Designing a minibinder against an Xre/MbcA/ParS-like antitoxin domain

The surface the binder covers is a patch of helices and loops, part charged and part hydrophobic, toward the C-terminal end of the target, a bacterial Antitoxin Xre/MbcA/ParS-like toxin-binding domain-containing protein. The interfaces described here are predicted, and every change in binding is a computer model's assessment of them, not a measurement.

Target sequence: MACRIMPSGTMHTGSSPMENIKELTKFMGGRSVVGTPKSDFEFIKIIRNGLPSKVIGCVVNSSAISEDVITNSLRIAKRTAARRKATATKLKPAESELIYRFSKVLVTATAILGDRDKARAWLLTENRALYGNRPIELLDTAIGFEDVKDVLYRIEYGVYS

Starting design: DEEAAKILYEKKKAAIEKLKKAPTNEDYDAALKELEETYEQAYALYKEGGKPYKDLLQEVDADLVIARLKRDERKEQEQ

The binder has 79 residues and three helices. All substitutions are in the binder, and residues numbered above 100 belong to the target. Each candidate is made from the running best, initially the starting design, and compared with it.

The first candidate, K20P with Y28P and A62D, gives a predicted loss and is not kept. K20 and Y28 lie by Y160, and A62 rests against R154 and I155, but the candidate cannot be placed reliably. Prolines may disrupt helices 1 and 2, and aspartate may sit poorly beside hydrophobic I155.

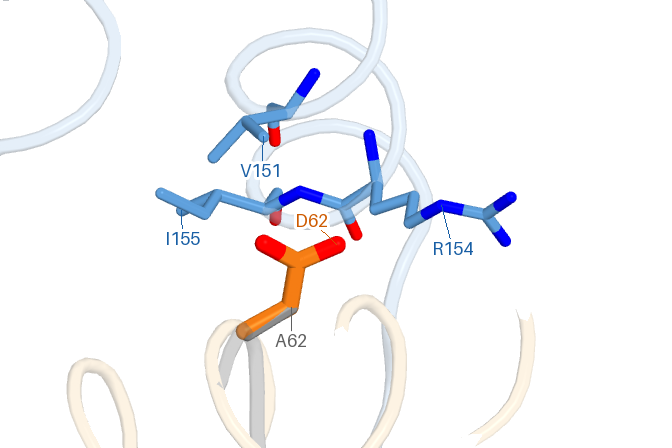
A62D, overlaid on the earlier pose, with target V151, R154 and I155; in close-ups the old side chain is gray, the new one orange and the target's residues blue. Only one of the repeated predictions is pictured each time, with dashes for its possible hydrogen bonds; the discussion ignores those that don't recur across predictions.

V65L, in helix 3, leaves predicted affinity essentially unchanged. Leucine meets I155 just as valine does, while the binder's I16, K20 and I66 lose touch with Y160. The extra carbon brings no evident benefit, and V65 stays.

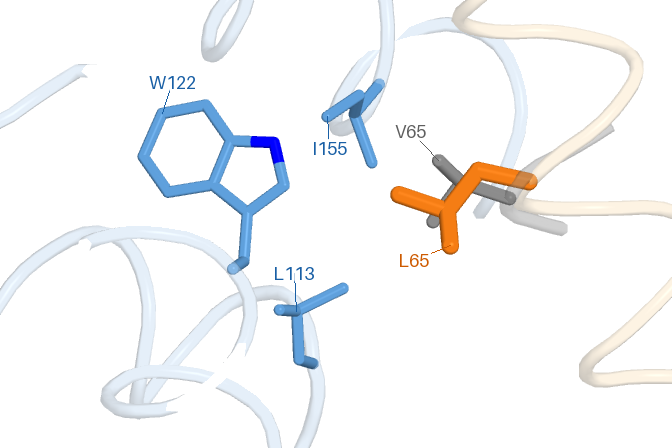
V65L with target L113, W122 and I155.

With K12G and E59D, predicted affinity increases, and the pair enters the running best. Position 12, in helix 1, has no lasting target contact before or after, and the shorter D59 keeps the salt bridge to R154. The binder shifts, and I16, K20 and I66 leave Y160. These contacts do not explain the gain.

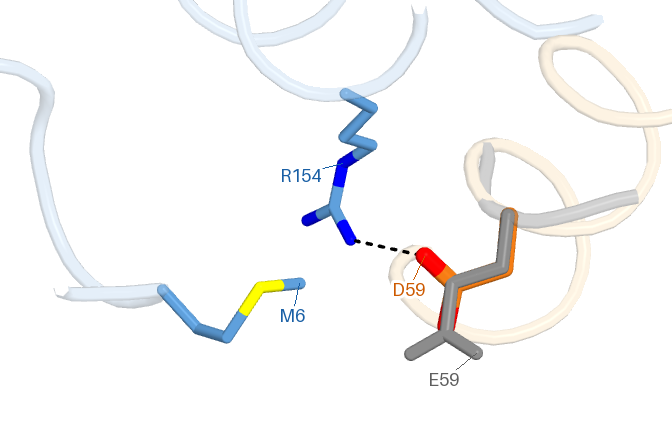
E59D with target M6 and R154.

D61Y, in helix 3, produces a large predicted gain and is carried forward. Aspartate only leans on A129. Tyrosine hydrogen-bonds to W122 and N127 and fits against N127, A129 and V151. This site mixes polar groups with nonpolar surface, which probably suits a ring tipped with a hydroxyl.

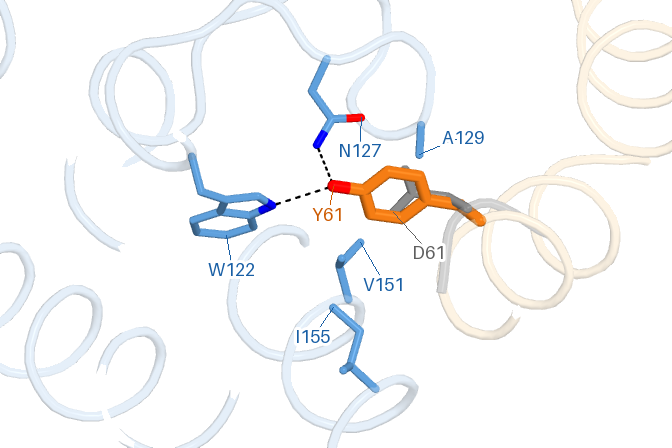
D61Y with target W122, N127, A129, V151 and I155.

The candidate carrying D55L, Q58F and Y61F is expected to be a much weaker binder and is dropped. The model finds no dependable placement for it. These nonpolar side chains cannot reproduce D55's salt bridge to R154, Q58's hydrogen bonds to R154 and the A129 backbone, or Y61's hydrogen bonds. Any of these losses could be responsible.

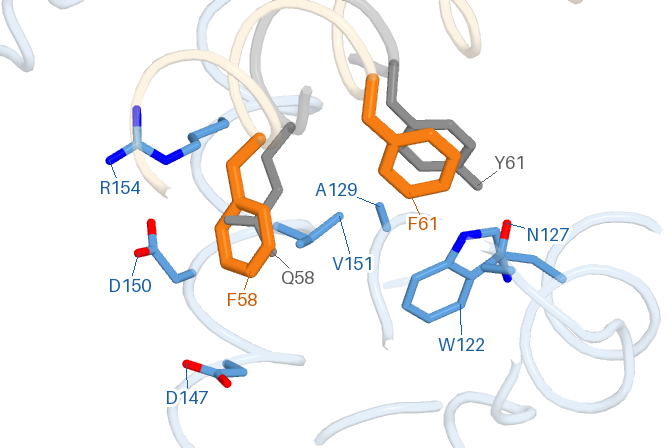
Q58F and Y61F with target W122, N127, A129, D147, D150, V151 and R154.

Q58R alone sharply lowers predicted affinity, so the running best stands. Glutamine lies against V151 and bonds to R154 and the A129 backbone. With arginine, the binder's position becomes uncertain, leaving no new contacts to explain the result in this sequence background.

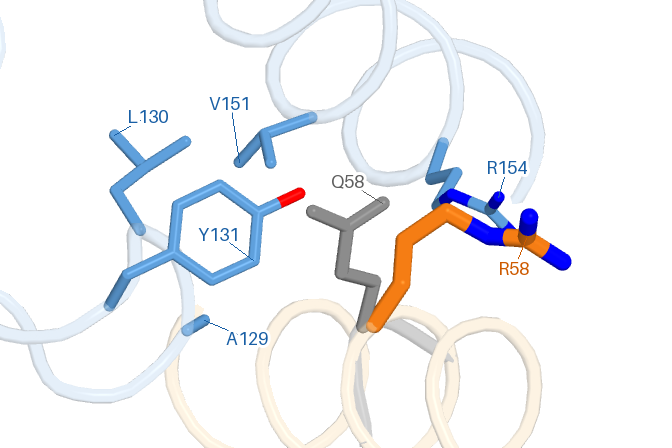
Q58R, overlaid on the earlier pose, with target A129, L130, Y131, V151 and R154.

For L19M with D63N, predicted affinity is far lower, and the pair is set aside. Position 19, in helix 1, makes no regular target contact either way, while N63, in helix 3, newly grazes G158. The binder's Y39 gains a hydrogen bond to the R128 backbone, and Q58 loses its own to A129. Such modest changes do not readily account for the drop.

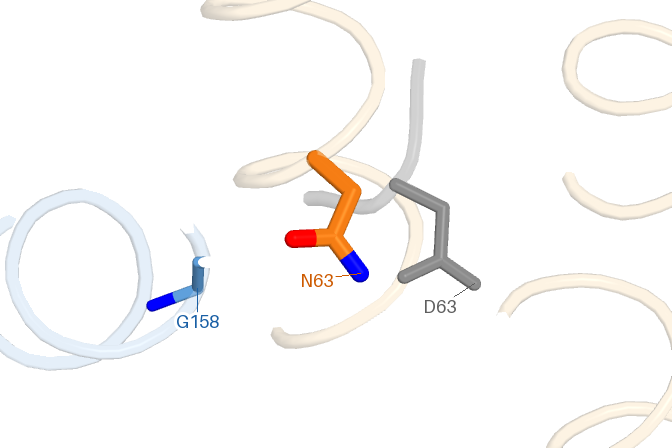
D63N with target G158.

Combining K47E, K54Q and D59E brings a large predicted loss, and none is kept. K47 has no persistent target contact, but K54 pairs with D147 and D59 with R154. No reliable complex emerges. Since E59 also reaches R154 in the starting design, the lost K54 charge or the more negative binder is a likelier cause.

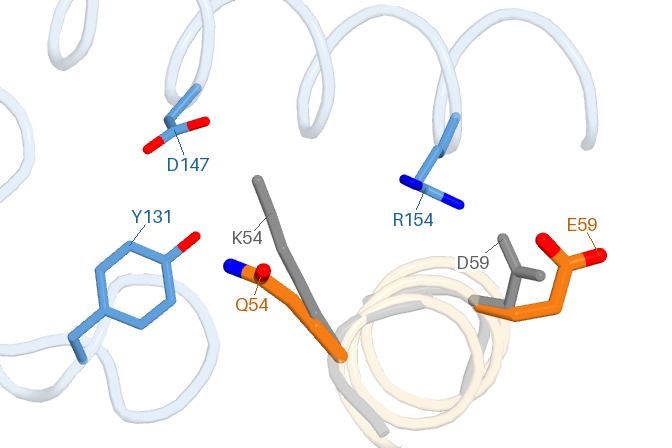
K54Q and D59E, overlaid on the earlier pose, with target Y131, D147 and R154.

Predicted affinity decreases steeply with Y43R, Q58R and D59S, leaving the running best in place. The binder docks differently: position 43 moves from R128 to S161, R58 lies by I112, L113 and G114 and bonds to Y160, and S59 brushes K118. Adding positive charge and removing an acid opposite R128 and R154 may disfavor the earlier arrangement.

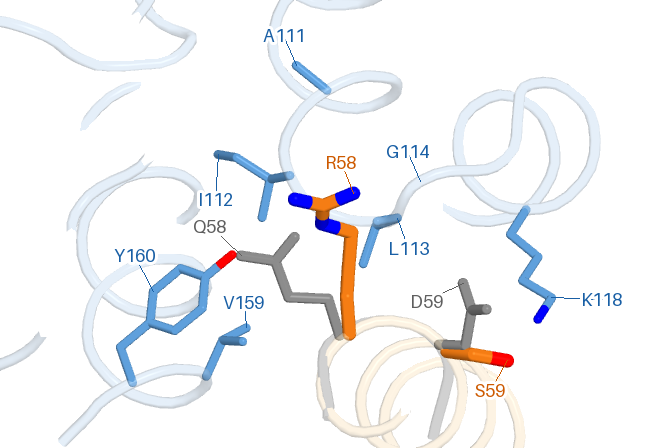
Q58R and D59S, with the old binder overlaid on the new pose, and target A111, I112, L113, G114, K118, V159 and Y160.

Q58R together with D63N yields a predicted gain and becomes the running best. R58 keeps the hydrogen bond to the A129 backbone and the contact with V151 and R154, and adds salt bridges to D147 and D150. N63 settles against Y160. The binder gives up Y39's bond to A129, Y46's contact with Y131 and K54's bridge to D147. Arginine's reach and charge seem to suit the target's aspartates, yet the same substitution fares badly without N63, so its value depends on context.

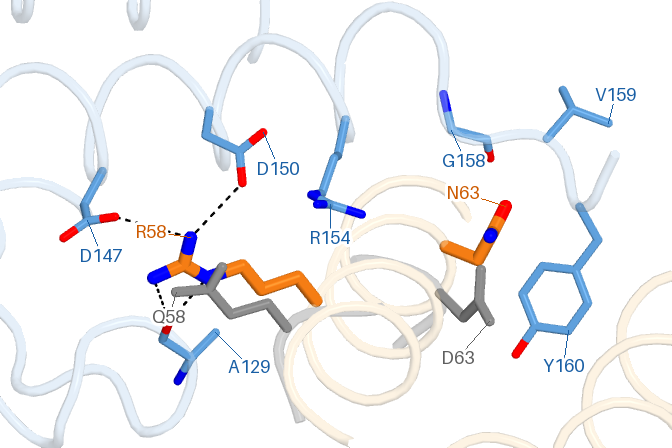
Q58R and D63N with target A129, D147, D150, R154, G158, V159 and Y160.

G12T, V65A and D72F make what is expected to be a far weaker binder, which is discarded. In the running best, G12 skims Y160, V65 covers I155 and D72 pairs with K118. The candidate has no trustworthy placement. Less hydrophobic cover for I155 and the loss of K118's partner are both plausible causes.

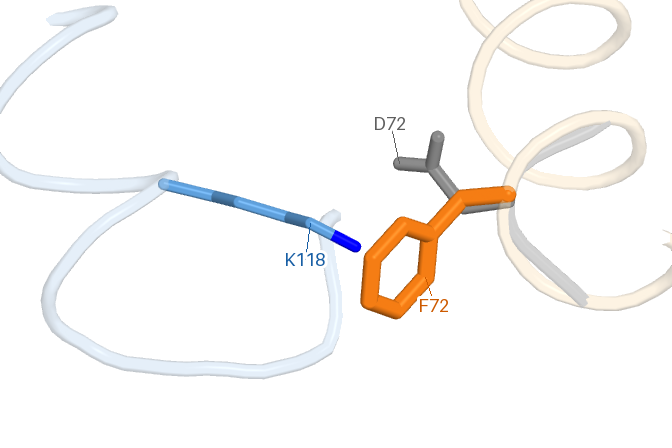
D72F, overlaid on the earlier pose, with target K118.

Under Y61S and V65I, predicted affinity falls a long way, and the running best holds. The model cannot settle on a complex. Serine is probably too short to replace tyrosine among W122, N127, A129 and V151. Isoleucine opposite I155 is the milder change, though it is not tested separately.

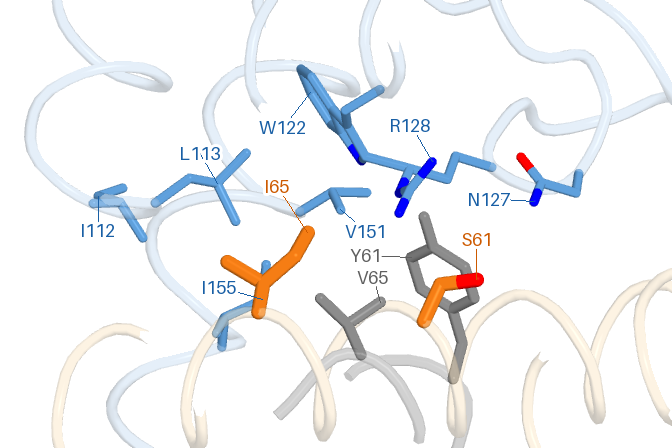
Y61S and V65I with target I112, L113, W122, N127, R128, V151 and I155.

K13E with the reversion R58Q results in a large predicted loss and is not adopted. Position 13, in helix 1, loses its contact with Y160. Q58 bonds to R154 again but forfeits the bridges to D147 and D150, while the binder's Y46 returns to Y131 and K54 to Y131 and D147. This fits R58 and N63 working as a pair, although K13E may contribute.

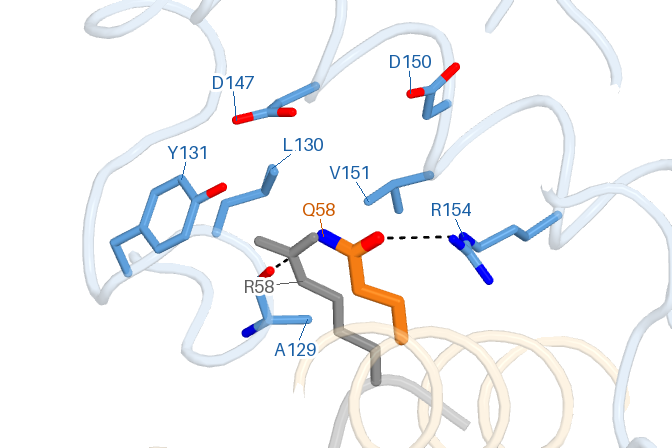
R58Q with target A129, L130, Y131, D147, D150, V151 and R154.

Predicted affinity is higher with G12A, L19M and E26K, and all three join the running best. None of the new residues touches the target consistently, and position 12 loses its faint contact with Y160, so contacts offer no explanation. Alanine favors helices more than glycine does and may steady helix 1, but its effect is not isolated.

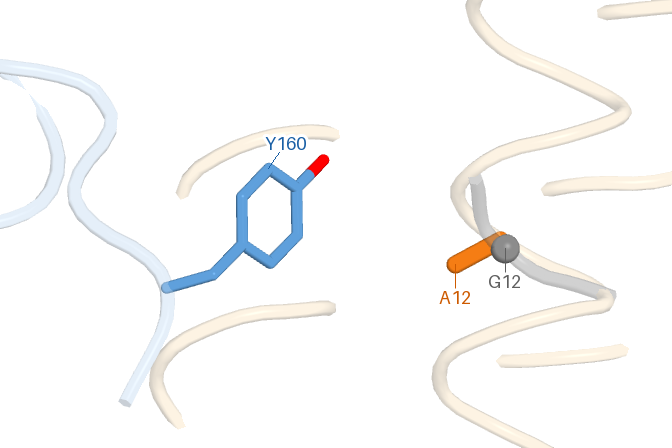
G12A with target Y160.

I66W, in helix 3, causes a large predicted loss, so I66 remains. Isoleucine sits against I155, whereas tryptophan meets V159 instead. The bulky ring probably cannot fit the space beside I155.

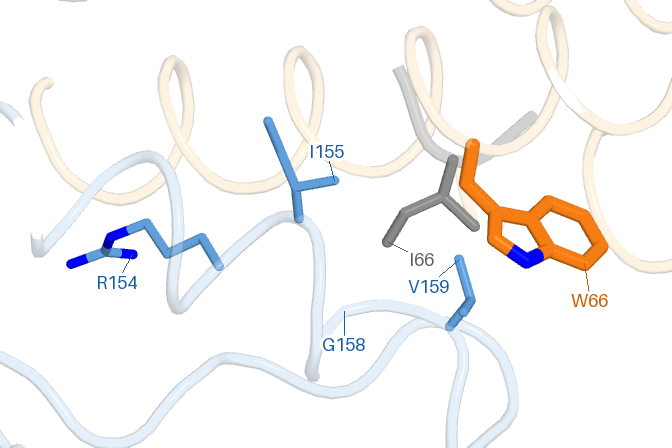
I66W with target R154, I155, G158 and V159.

With Y43R, D55N and D72T, predicted affinity is much lower, and the candidate is dropped. Its placement is unresolved. Y43 lies along R128, where an arginine could be repelled, and neutral residues at 55 and 72 cannot form the salt bridges to R154 and K118. Each change plausibly worsens the match to a basic residue on the target.

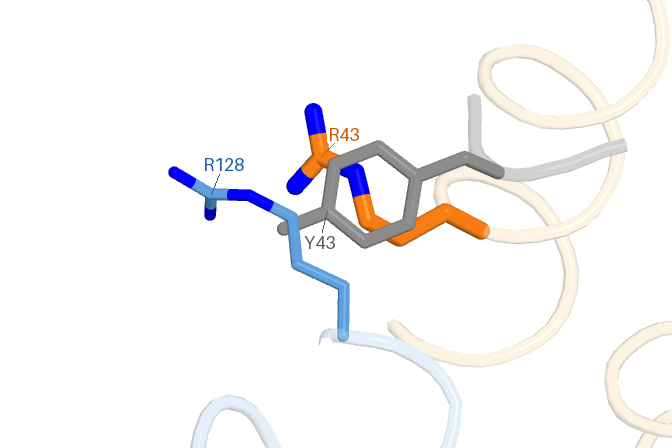
Y43R with target R128.

The candidate with E40H and L57Y is expected to be a considerably weaker binder and is not kept. In helix 2, histidine loses E40's salt bridge to R128. Y57 keeps leucine's contact with A129 and also reaches R128, while R58 lies less closely against D147. The added ring apparently does not make up for the lost charge pair, or itself crowds the site.

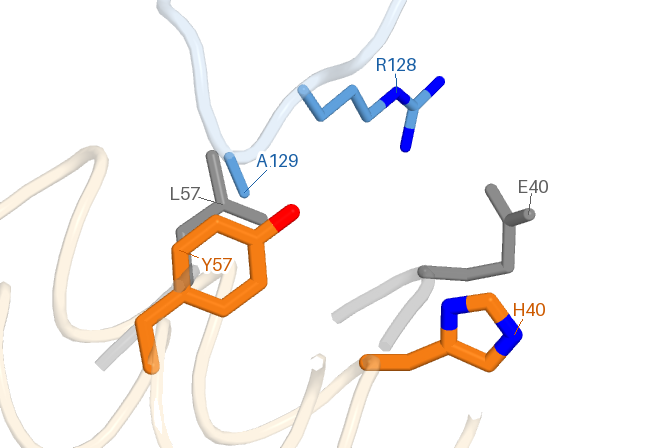
L57Y and E40H with target R128 and A129.

The best design overall carries K12A, L19M, E26K, Q58R, E59D, D61Y and D63N relative to the start. Its predicted affinity is far higher, and its interface is modelled with confidence.

Final design: DEEAAKILYEKAKAAIEKMKKAPTNKDYDAALKELEETYEQAYALYKEGGKPYKDLLRDVYANLVIARLKRDERKEQEQ

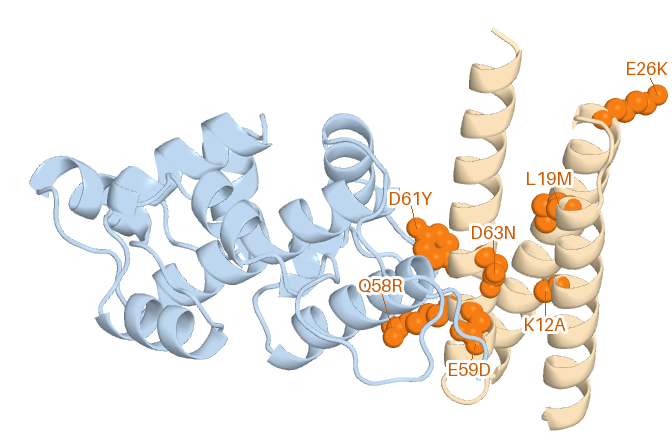
The whole final complex, with the target pale blue, the binder pale orange and the side chains that differ from the start as orange spheres.

Against this target, the predictions favor an interface carried mainly by helix 3. The clearest preference is tyrosine at 61, filling the site by A129 and V151 and hydrogen-bonding to W122 and N127. Arginine at 58 suits D147 and D150, but is favored only alongside asparagine at 63, which bonds to Y160 in the final design. Compact nonpolar residues, A62, V65 and I66, cover I155, with L57 on A129 and L69 on L113 and K118. The binder's Y39 and Y43 flank R128, and its Y9 and I16 meet Y160.

The predictions also favor acids opposite the target's basic residues: E40 for R128, D55 and D59 for R154, and D72 for K118, though this evidence comes from combined substitutions. They argue against tryptophan at 66 and, less directly, against removing those acids, losing the tyrosine at 61, putting arginine at 43 or placing prolines within helices.